Student: The target is an HPt domain-containing protein from Azonexus. Its site mixes greasy leucine, isoleucine and methionine side chains with charged and polar ones. How does a binder cover the former while satisfying the latter?

The target sequence is: MTTTPPFAIDKPAIMERLGGDREIYAMMIDIFLQDVEHNCRNLLAASLSGSAELLVREAHTVKGLLATMSDDHGAELALALEMQARQGVMDGAEAKAQGIVARINEVAAVLRVSER

The starting minibinder, 94 residues long, is: SSEIAEEILIIFRAVIRLAKEKGKDALHDILSEIYEIDADRYGIDPDDFEDVDDEGDPEDVIDALEDKLDEMSDDELRALADFLRVIFRELRRQ

Structure prediction before any mutation:
């Protein structure tokens, strides 16, 4: 039984990539937090829709957002669902979408208490 | 490289969000001024950003940018990142 690695934000590493720009860093966090409910709702709806095309689009979006937080594990979960959907395989899509939603909420919880 | 591309996407998302907060003309005005000064250095067409202020889905614009980043050299990527930082700071100042 494998355990999911906990999310922790590496602010010094991200700040170095952003050239030390604290305003961009703060905006990055704000964008993620403002979009949580919308992205989670859209991903779940896509997973239930029967549309592989819609699921590809929503999983790709969430993968990008998790990657901006350097959540490699979360981005990998979203990538796997995206690739499954590109192949037209919708089996288990809802359960996988629910797992990604749980990860987004875990990331959000960490970000809400982090220093901007 | 992929690190520079990730950085660009982060900055671009911030630029899109701030441009929507400032209104549809703010980003275009800034891009037109910067483009006139040094278009060849940045290799960017301001018209590629016209839809940023629209009511459309910003993820479509971001996906298009991802595709362009895959075709760019490291030097071009660094120039784009520098360009987007300038845009962000100019939008913030307004």
């Amino acid at each position: 039984m494998t355990t999911t690695p906990p999310f922790a934000i590496d602010k010094p590493a991200i700040m170095e990539r952003l050239g030390g720009d604290r305003e961009i860093y703060a905006m990055m966090i704000d964008i993620f937090l403002q979009d949580v409910e919308h992205n989670c709702r859209n991903l779940l709806a896509a997973s239930l829709s029967g549309s592989a095309e819609l699921l590809v689009r929503e999983a790709h979006t969430v993968k990008g957002l998790l990657a901006t937080m350097s959540d490699d594990h979360g981005a990998e979960l979203a990538l796997a669902l995206e690739m499954q959907a590109r192949q037209g395989v919708m089996d288990g899509a809802e359960a996988k979408a629910q797992g990604i939603v749980a990860r987004i909420n875990e990331v959000a919880a960490v970000l809400r208490v982090s220093e901007r | 490289s992929s690190e520079i591309a990730e950085e660009i996407l982060i900055i671009f998302r911030a630029v899109i969000r701030l441009a929507k907060e400032k209104g549809k003309d703010a980003l275009h005005d800034i891009l037109s001024e910067i483009y006139e000064i040094d278009a060849d250095r940045y290799g960017i067409d301001p018209d590629d950003f016209e839809d940023v202020d629209d009511e459309g889905d910003p993820e479509d614009v971001i996906d298009a940018l991802e595709d362009k980043l895959d075709e760019m050299s490291d030097d071009e990527l660094r120039a784009l990142a520098d360009f987007l930082r300038v845009i962000f700071r100019e939008l913030r100042r307004q």

Tutor: We can compare each variant with the template, meaning the best design so far. All structures and binding effects here are computed, and none has been checked by experiment.

Student: What does p.Arg17Pro do in the binder's helix 1?

Tutor: Predicted affinity falls sharply. Binder Arg17 lies against target Ile31, hydrogen-bonds to Gln34 and forms a salt bridge with Asp35. With proline, no reliable docking emerges. It cannot supply those polar interactions and probably also distorts the helix.

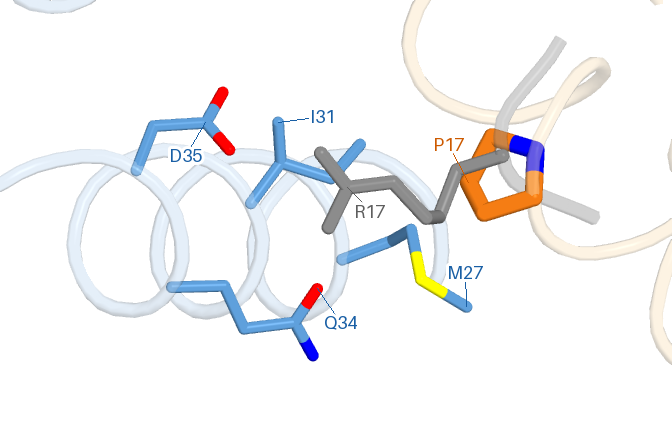
Binder p.Arg17Pro near target Met27, Ile31, Gln34 and Asp35, with the old side chain gray, the new one orange and target residues blue. Only one of the repeated predictions is pictured each time, with dashes for its possible hydrogen bonds; the description keeps to bonds found in a majority of the models.

Student: And p.Phe88Leu in helix 5?

Tutor: It ranks far worse. The phenylalanine covers target Glu23, Ile24 and Met27, while the leucine variant cannot be placed with confidence. Hydrophobicity alone seems insufficient without the ring's size and shape.

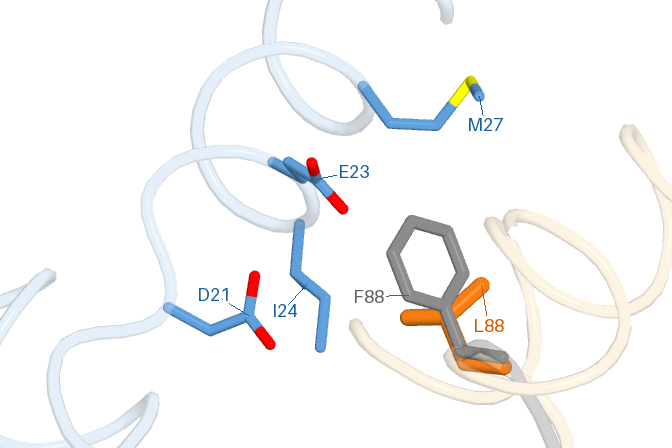
Binder p.Phe88Leu, overlaid on the template's pose, with target Asp21, Glu23, Ile24 and Met27.

Student: How about p.Ile11Thr in helix 1?

Tutor: Predicted binding is essentially unchanged, so the template stays. The smaller, more polar threonine still meets target Ile24, as isoleucine does. Binder Arg13 loses its contact with target Leu65 at no evident cost.

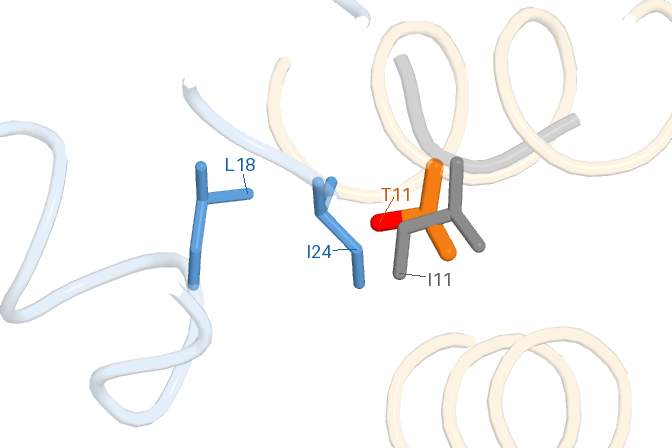
Binder p.Ile11Thr beside target Leu18 and Ile24.

Student: What happens with p.Glu66Asp in helix 4?

Tutor: Predicted binding is reduced. Glutamate hydrogen-bonds to target His60, and with aspartate the binder's placement becomes uncertain. The charge is the same, so the shorter reach may be responsible.

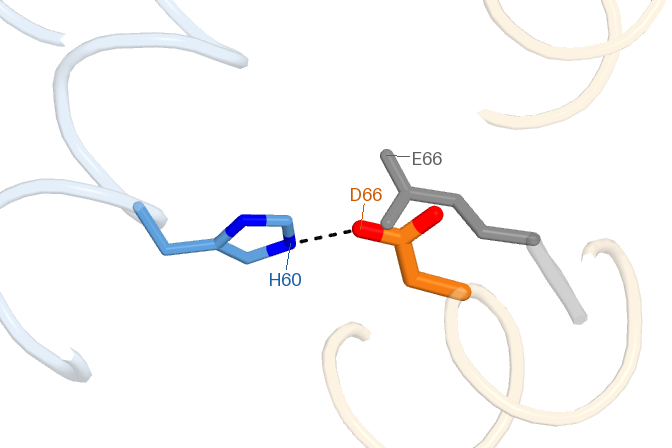
Binder p.Glu66Asp with target His60.

Student: How does p.Arg13Lys in helix 1 fare?

Tutor: It is a much poorer predicted binder. Arginine rests against target Leu65, whereas lysine yields no dependable arrangement of the complex. Positive charge is apparently not enough, and arginine's length or flat guanidinium group may matter.

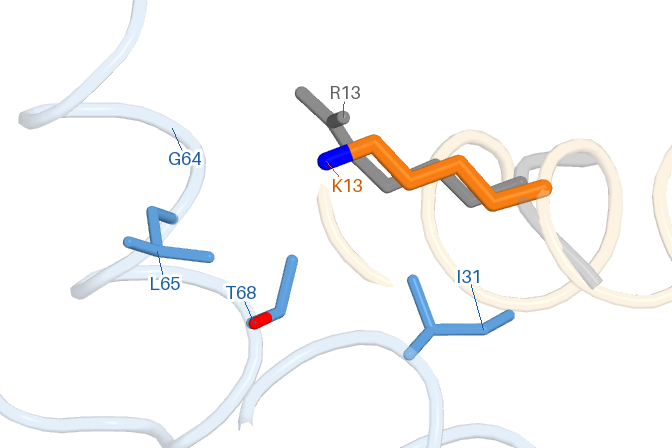
Binder p.Arg13Lys among target Ile31, Gly64, Leu65 and Thr68.

Student: Back in helix 4, what about p.Glu66Val?

Tutor: It ranks worse. Valine cannot make glutamate's hydrogen bond to target His60, and the docking is again unresolved. Together with aspartate, this suggests that a longer polar side chain suits the position.

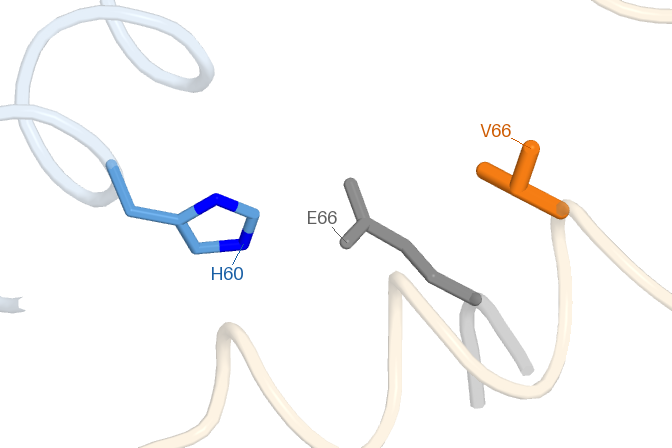
Binder p.Glu66Val with target His60.

Student: What follows from p.Glu7Gly in helix 1?

Tutor: Predicted affinity rises, and this variant becomes the template. Glutamate leans on target Arg17, while glycine only grazes target Arg17 and Leu18. Binder Arg13 trades its contact with target Leu65 for a hydrogen bond to Thr68, and binder Glu59 and Arg85 gain contacts with target His60 and Gly19, respectively. Binder Ile10 leaves target Thr68, and binder Glu66 loses its bond to target His60, so that bond is not indispensable. Removing the side chain may let the binder settle differently, though the contacts offer no clear explanation.

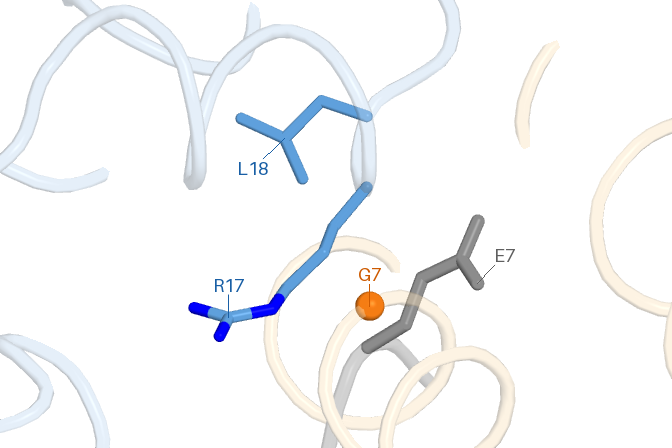
Binder p.Glu7Gly beside target Arg17 and Leu18.

Student: On that template, what does p.Phe88Tyr do?

Tutor: It is predicted to destabilize the complex greatly. Tyrosine keeps the contact with target Ile24 but gives up Glu23 and Met27. Binder Ala14 and Leu18 also lose target Met27, and binder Arg85 loses target Gly19. The added hydroxyl may shift the ring and loosen the surrounding packing. Given the leucine result, this spot seems closely fitted to phenylalanine.

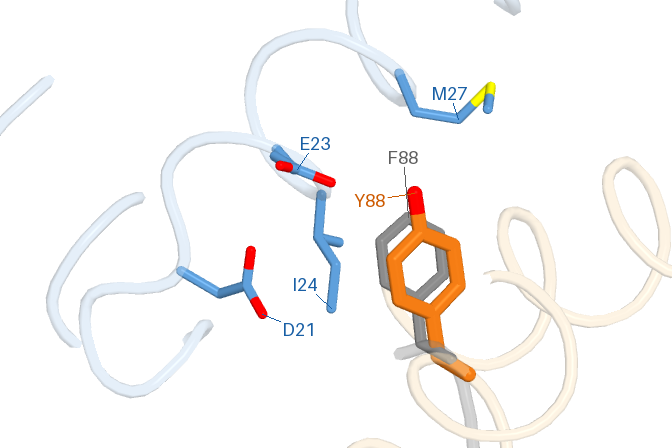
Binder p.Phe88Tyr with target Asp21, Glu23, Ile24 and Met27.

Student: And p.Ile10Met in helix 1?

Tutor: Predicted affinity falls. Methionine retains isoleucine's contacts with target Leu18 and Met28 and also reaches target Arg17 and Ser70. However, binder Arg13 loses its hydrogen bond to target Thr68, and binder Arg85 comes off target Ile24. A longer, more flexible chain may extend its own reach at its neighbors' expense.

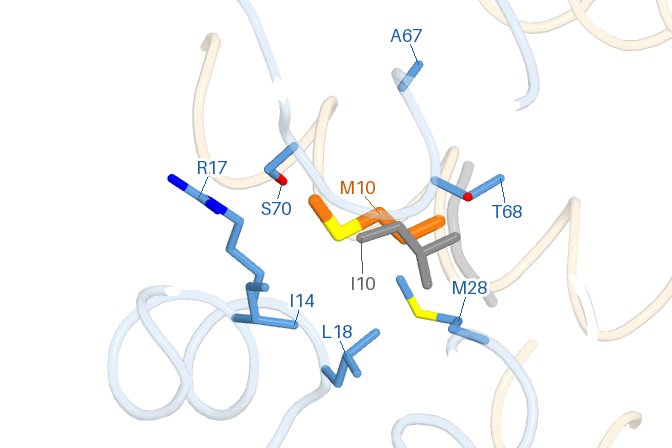
Binder p.Ile10Met amid target residues including Arg17, Leu18, Met28, Thr68 and Ser70.

Student: What about p.Ala14Trp, a turn along that helix?

Tutor: It ranks far worse. Alanine sits against target Met27, whereas tryptophan meets Met28, Ile31, Phe32 and Leu65. Binder Ile10 loses target Met28, binder Arg13 loses its bond to target Thr68, and binder Leu18 moves from target Met27 to Ile31. Binder Arg85 gains a hydrogen bond to the backbone of target Leu18, but binder Glu3 approaches the like-charged target Glu16. The bulky ring probably forces the helix out of its snug fit.

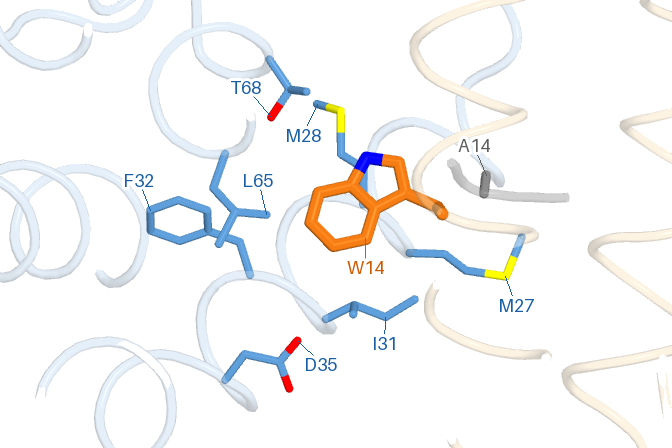
Binder p.Ala14Trp with target residues including Met27, Met28, Ile31, Phe32 and Leu65.

Student: How does p.Ile10Tyr compare with the template?

Tutor: Predicted binding is severely reduced. Isoleucine nestles against target Leu18 and Met28, but tyrosine leaves the binding geometry in doubt. Taken with methionine, this suggests a preference for a compact, branched hydrophobic group.

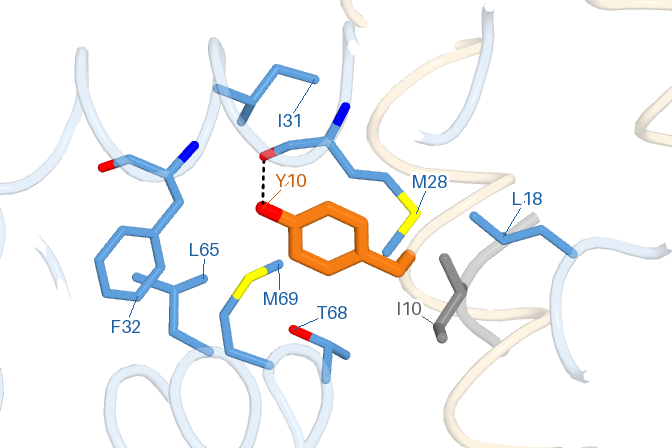
Binder p.Ile10Tyr among target residues including Leu18, Met28, Phe32, Leu65 and Thr68.

Student: What does p.Glu59Gln do in helix 4?

Tutor: It ranks about the same and is not carried forward. Glutamate touches target His60 and Thr61, and glutamine keeps only Thr61. Neither the charge nor that histidine contact appears important here.

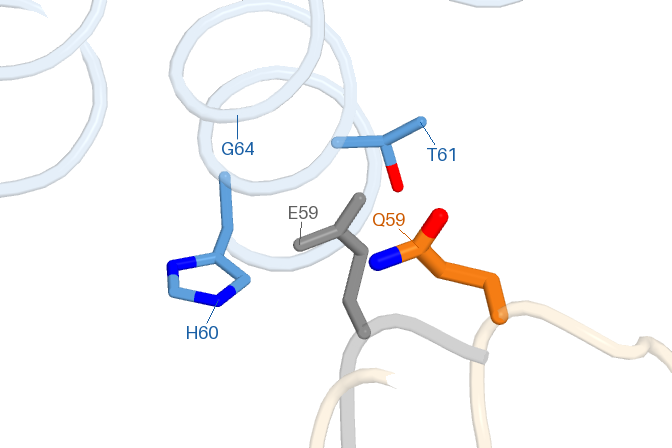
Binder p.Glu59Gln near target His60, Thr61 and Gly64.

Student: And p.Glu6Leu in helix 1?

Tutor: This substitution is predicted to stabilize the complex, and it joins Gly7 in the template. A salt bridge with target Arg17 gives way to packing against that arginine and target Ala67. Binder Ile10 regains target Thr68, binder Arg13 returns from target Thr68 to Leu65, and binder Glu66 recovers its bond to target His60 as binder Glu59 leaves that histidine. Exposed salt bridges compete with water, so covering the alanine and arginine's hydrocarbon stem may be worth more.

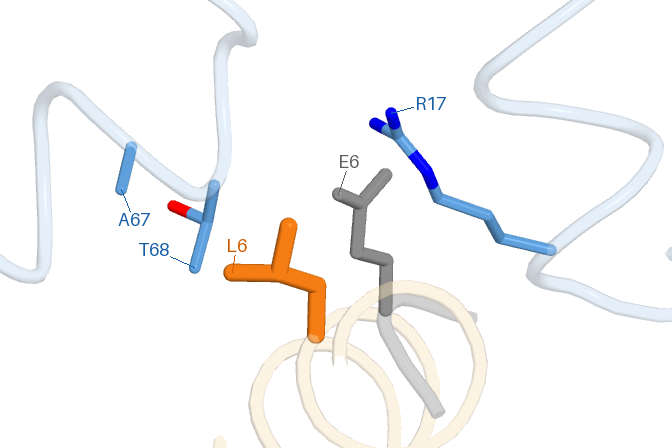
Binder p.Glu6Leu beside target Arg17, Ala67 and Thr68.

Student: From there, what happens with p.Ile62Arg in helix 4?

Tutor: Predicted affinity drops steeply. Isoleucine has no consistent target contact, arginine merely brushes target Thr61, and binder Arg13 loses target Leu65. Those small changes hardly explain the result. Possibly the charge disturbs the binder's own packing.

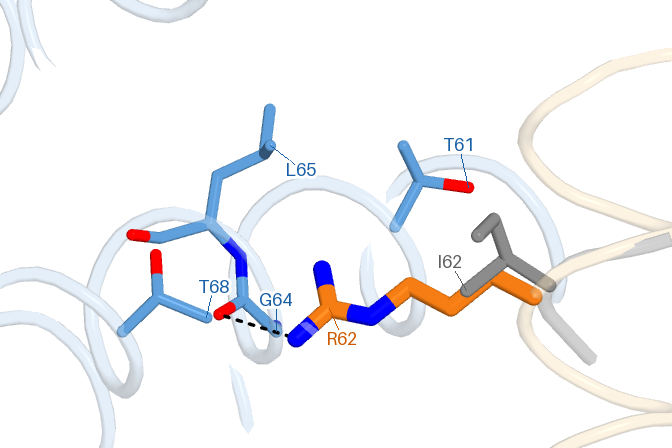
Binder p.Ile62Arg with target Thr61, Gly64, Leu65 and Thr68.

Student: What about p.Arg13Glu in helix 1?

Tutor: It is a far poorer predicted binder. Arginine lies on target Leu65, and with glutamate no trustworthy placement is found. Repulsion from target Asp35 could contribute, but lysine also fares badly, so losing arginine's shape and hydrogen-bonding ability better fits both results.

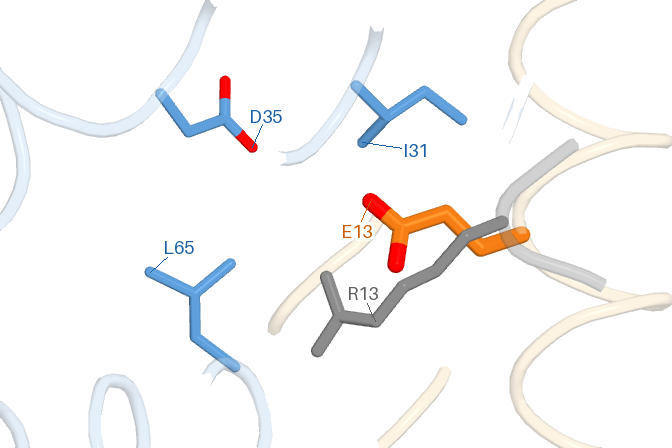
Binder p.Arg13Glu near target Ile31, Asp35 and Leu65.

Student: And p.Ala5Gln in the same helix?

Tutor: Predicted binding is about unchanged, and the template keeps alanine. Neither side chain makes lasting contact with the target, which probably explains the tolerance.

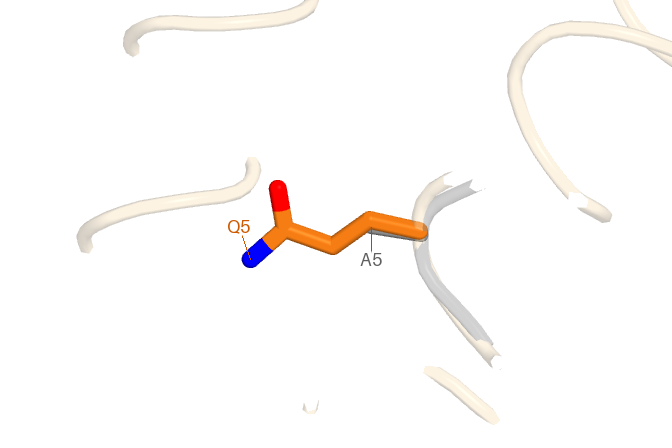
Binder p.Ala5Gln, with no target residue close enough to be drawn.

Student: Which design ranks best overall?

Tutor: The one carrying p.Glu6Leu + p.Glu7Gly, which ranks far better than the start and has a confidently predicted interface.

Its sequence is: SSEIALGILIIFRAVIRLAKEKGKDALHDILSEIYEIDADRYGIDPDDFEDVDDEGDPEDVIDALEDKLDEMSDDELRALADFLRVIFRELRRQ

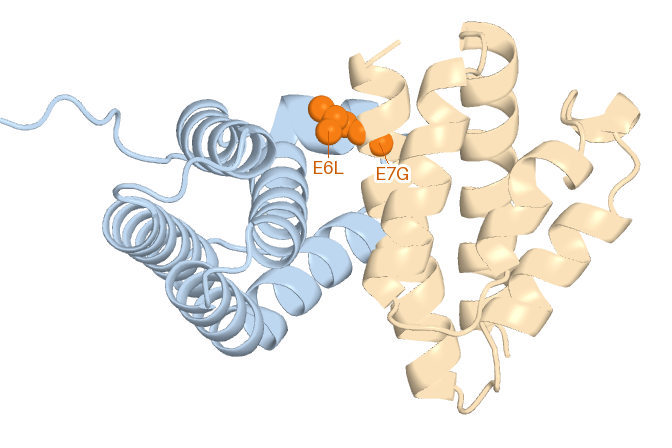
The whole final complex, with the target pale blue, the binder pale orange and the side chains changed by p.Glu6Leu + p.Glu7Gly as orange spheres.

Student: So what does this target want from a binder?

Tutor: The predictions favor closely fitted nonpolar groups over target Leu18, Ile24, Met27 and Met28, supplied by the binder's branched Ile10, small Ala14 and aromatic Phe88. Beside these, they favor binder Arg13 against target Leu65, binder Arg17 reaching target Gln34 and Asp35, and the long, polar binder Glu66 near target His60. Near target Arg17, leucine at binder position 6 and glycine at 7 are preferred to glutamate. The final model also has salt bridges from binder Glu3, Asp60, Arg89 and Arg92 to target Arg17, Arg57, Asp21 and Glu23, respectively, though no variant isolates their value.

Binder positions 5, 11 and 59 tolerate the polar substitutions tried. The predictions argue against proline at 17, longer or bulkier side chains at 10 and 14, shorter ones at 66, arginine at 62, and even conservative replacements for binder Arg13 or Phe88.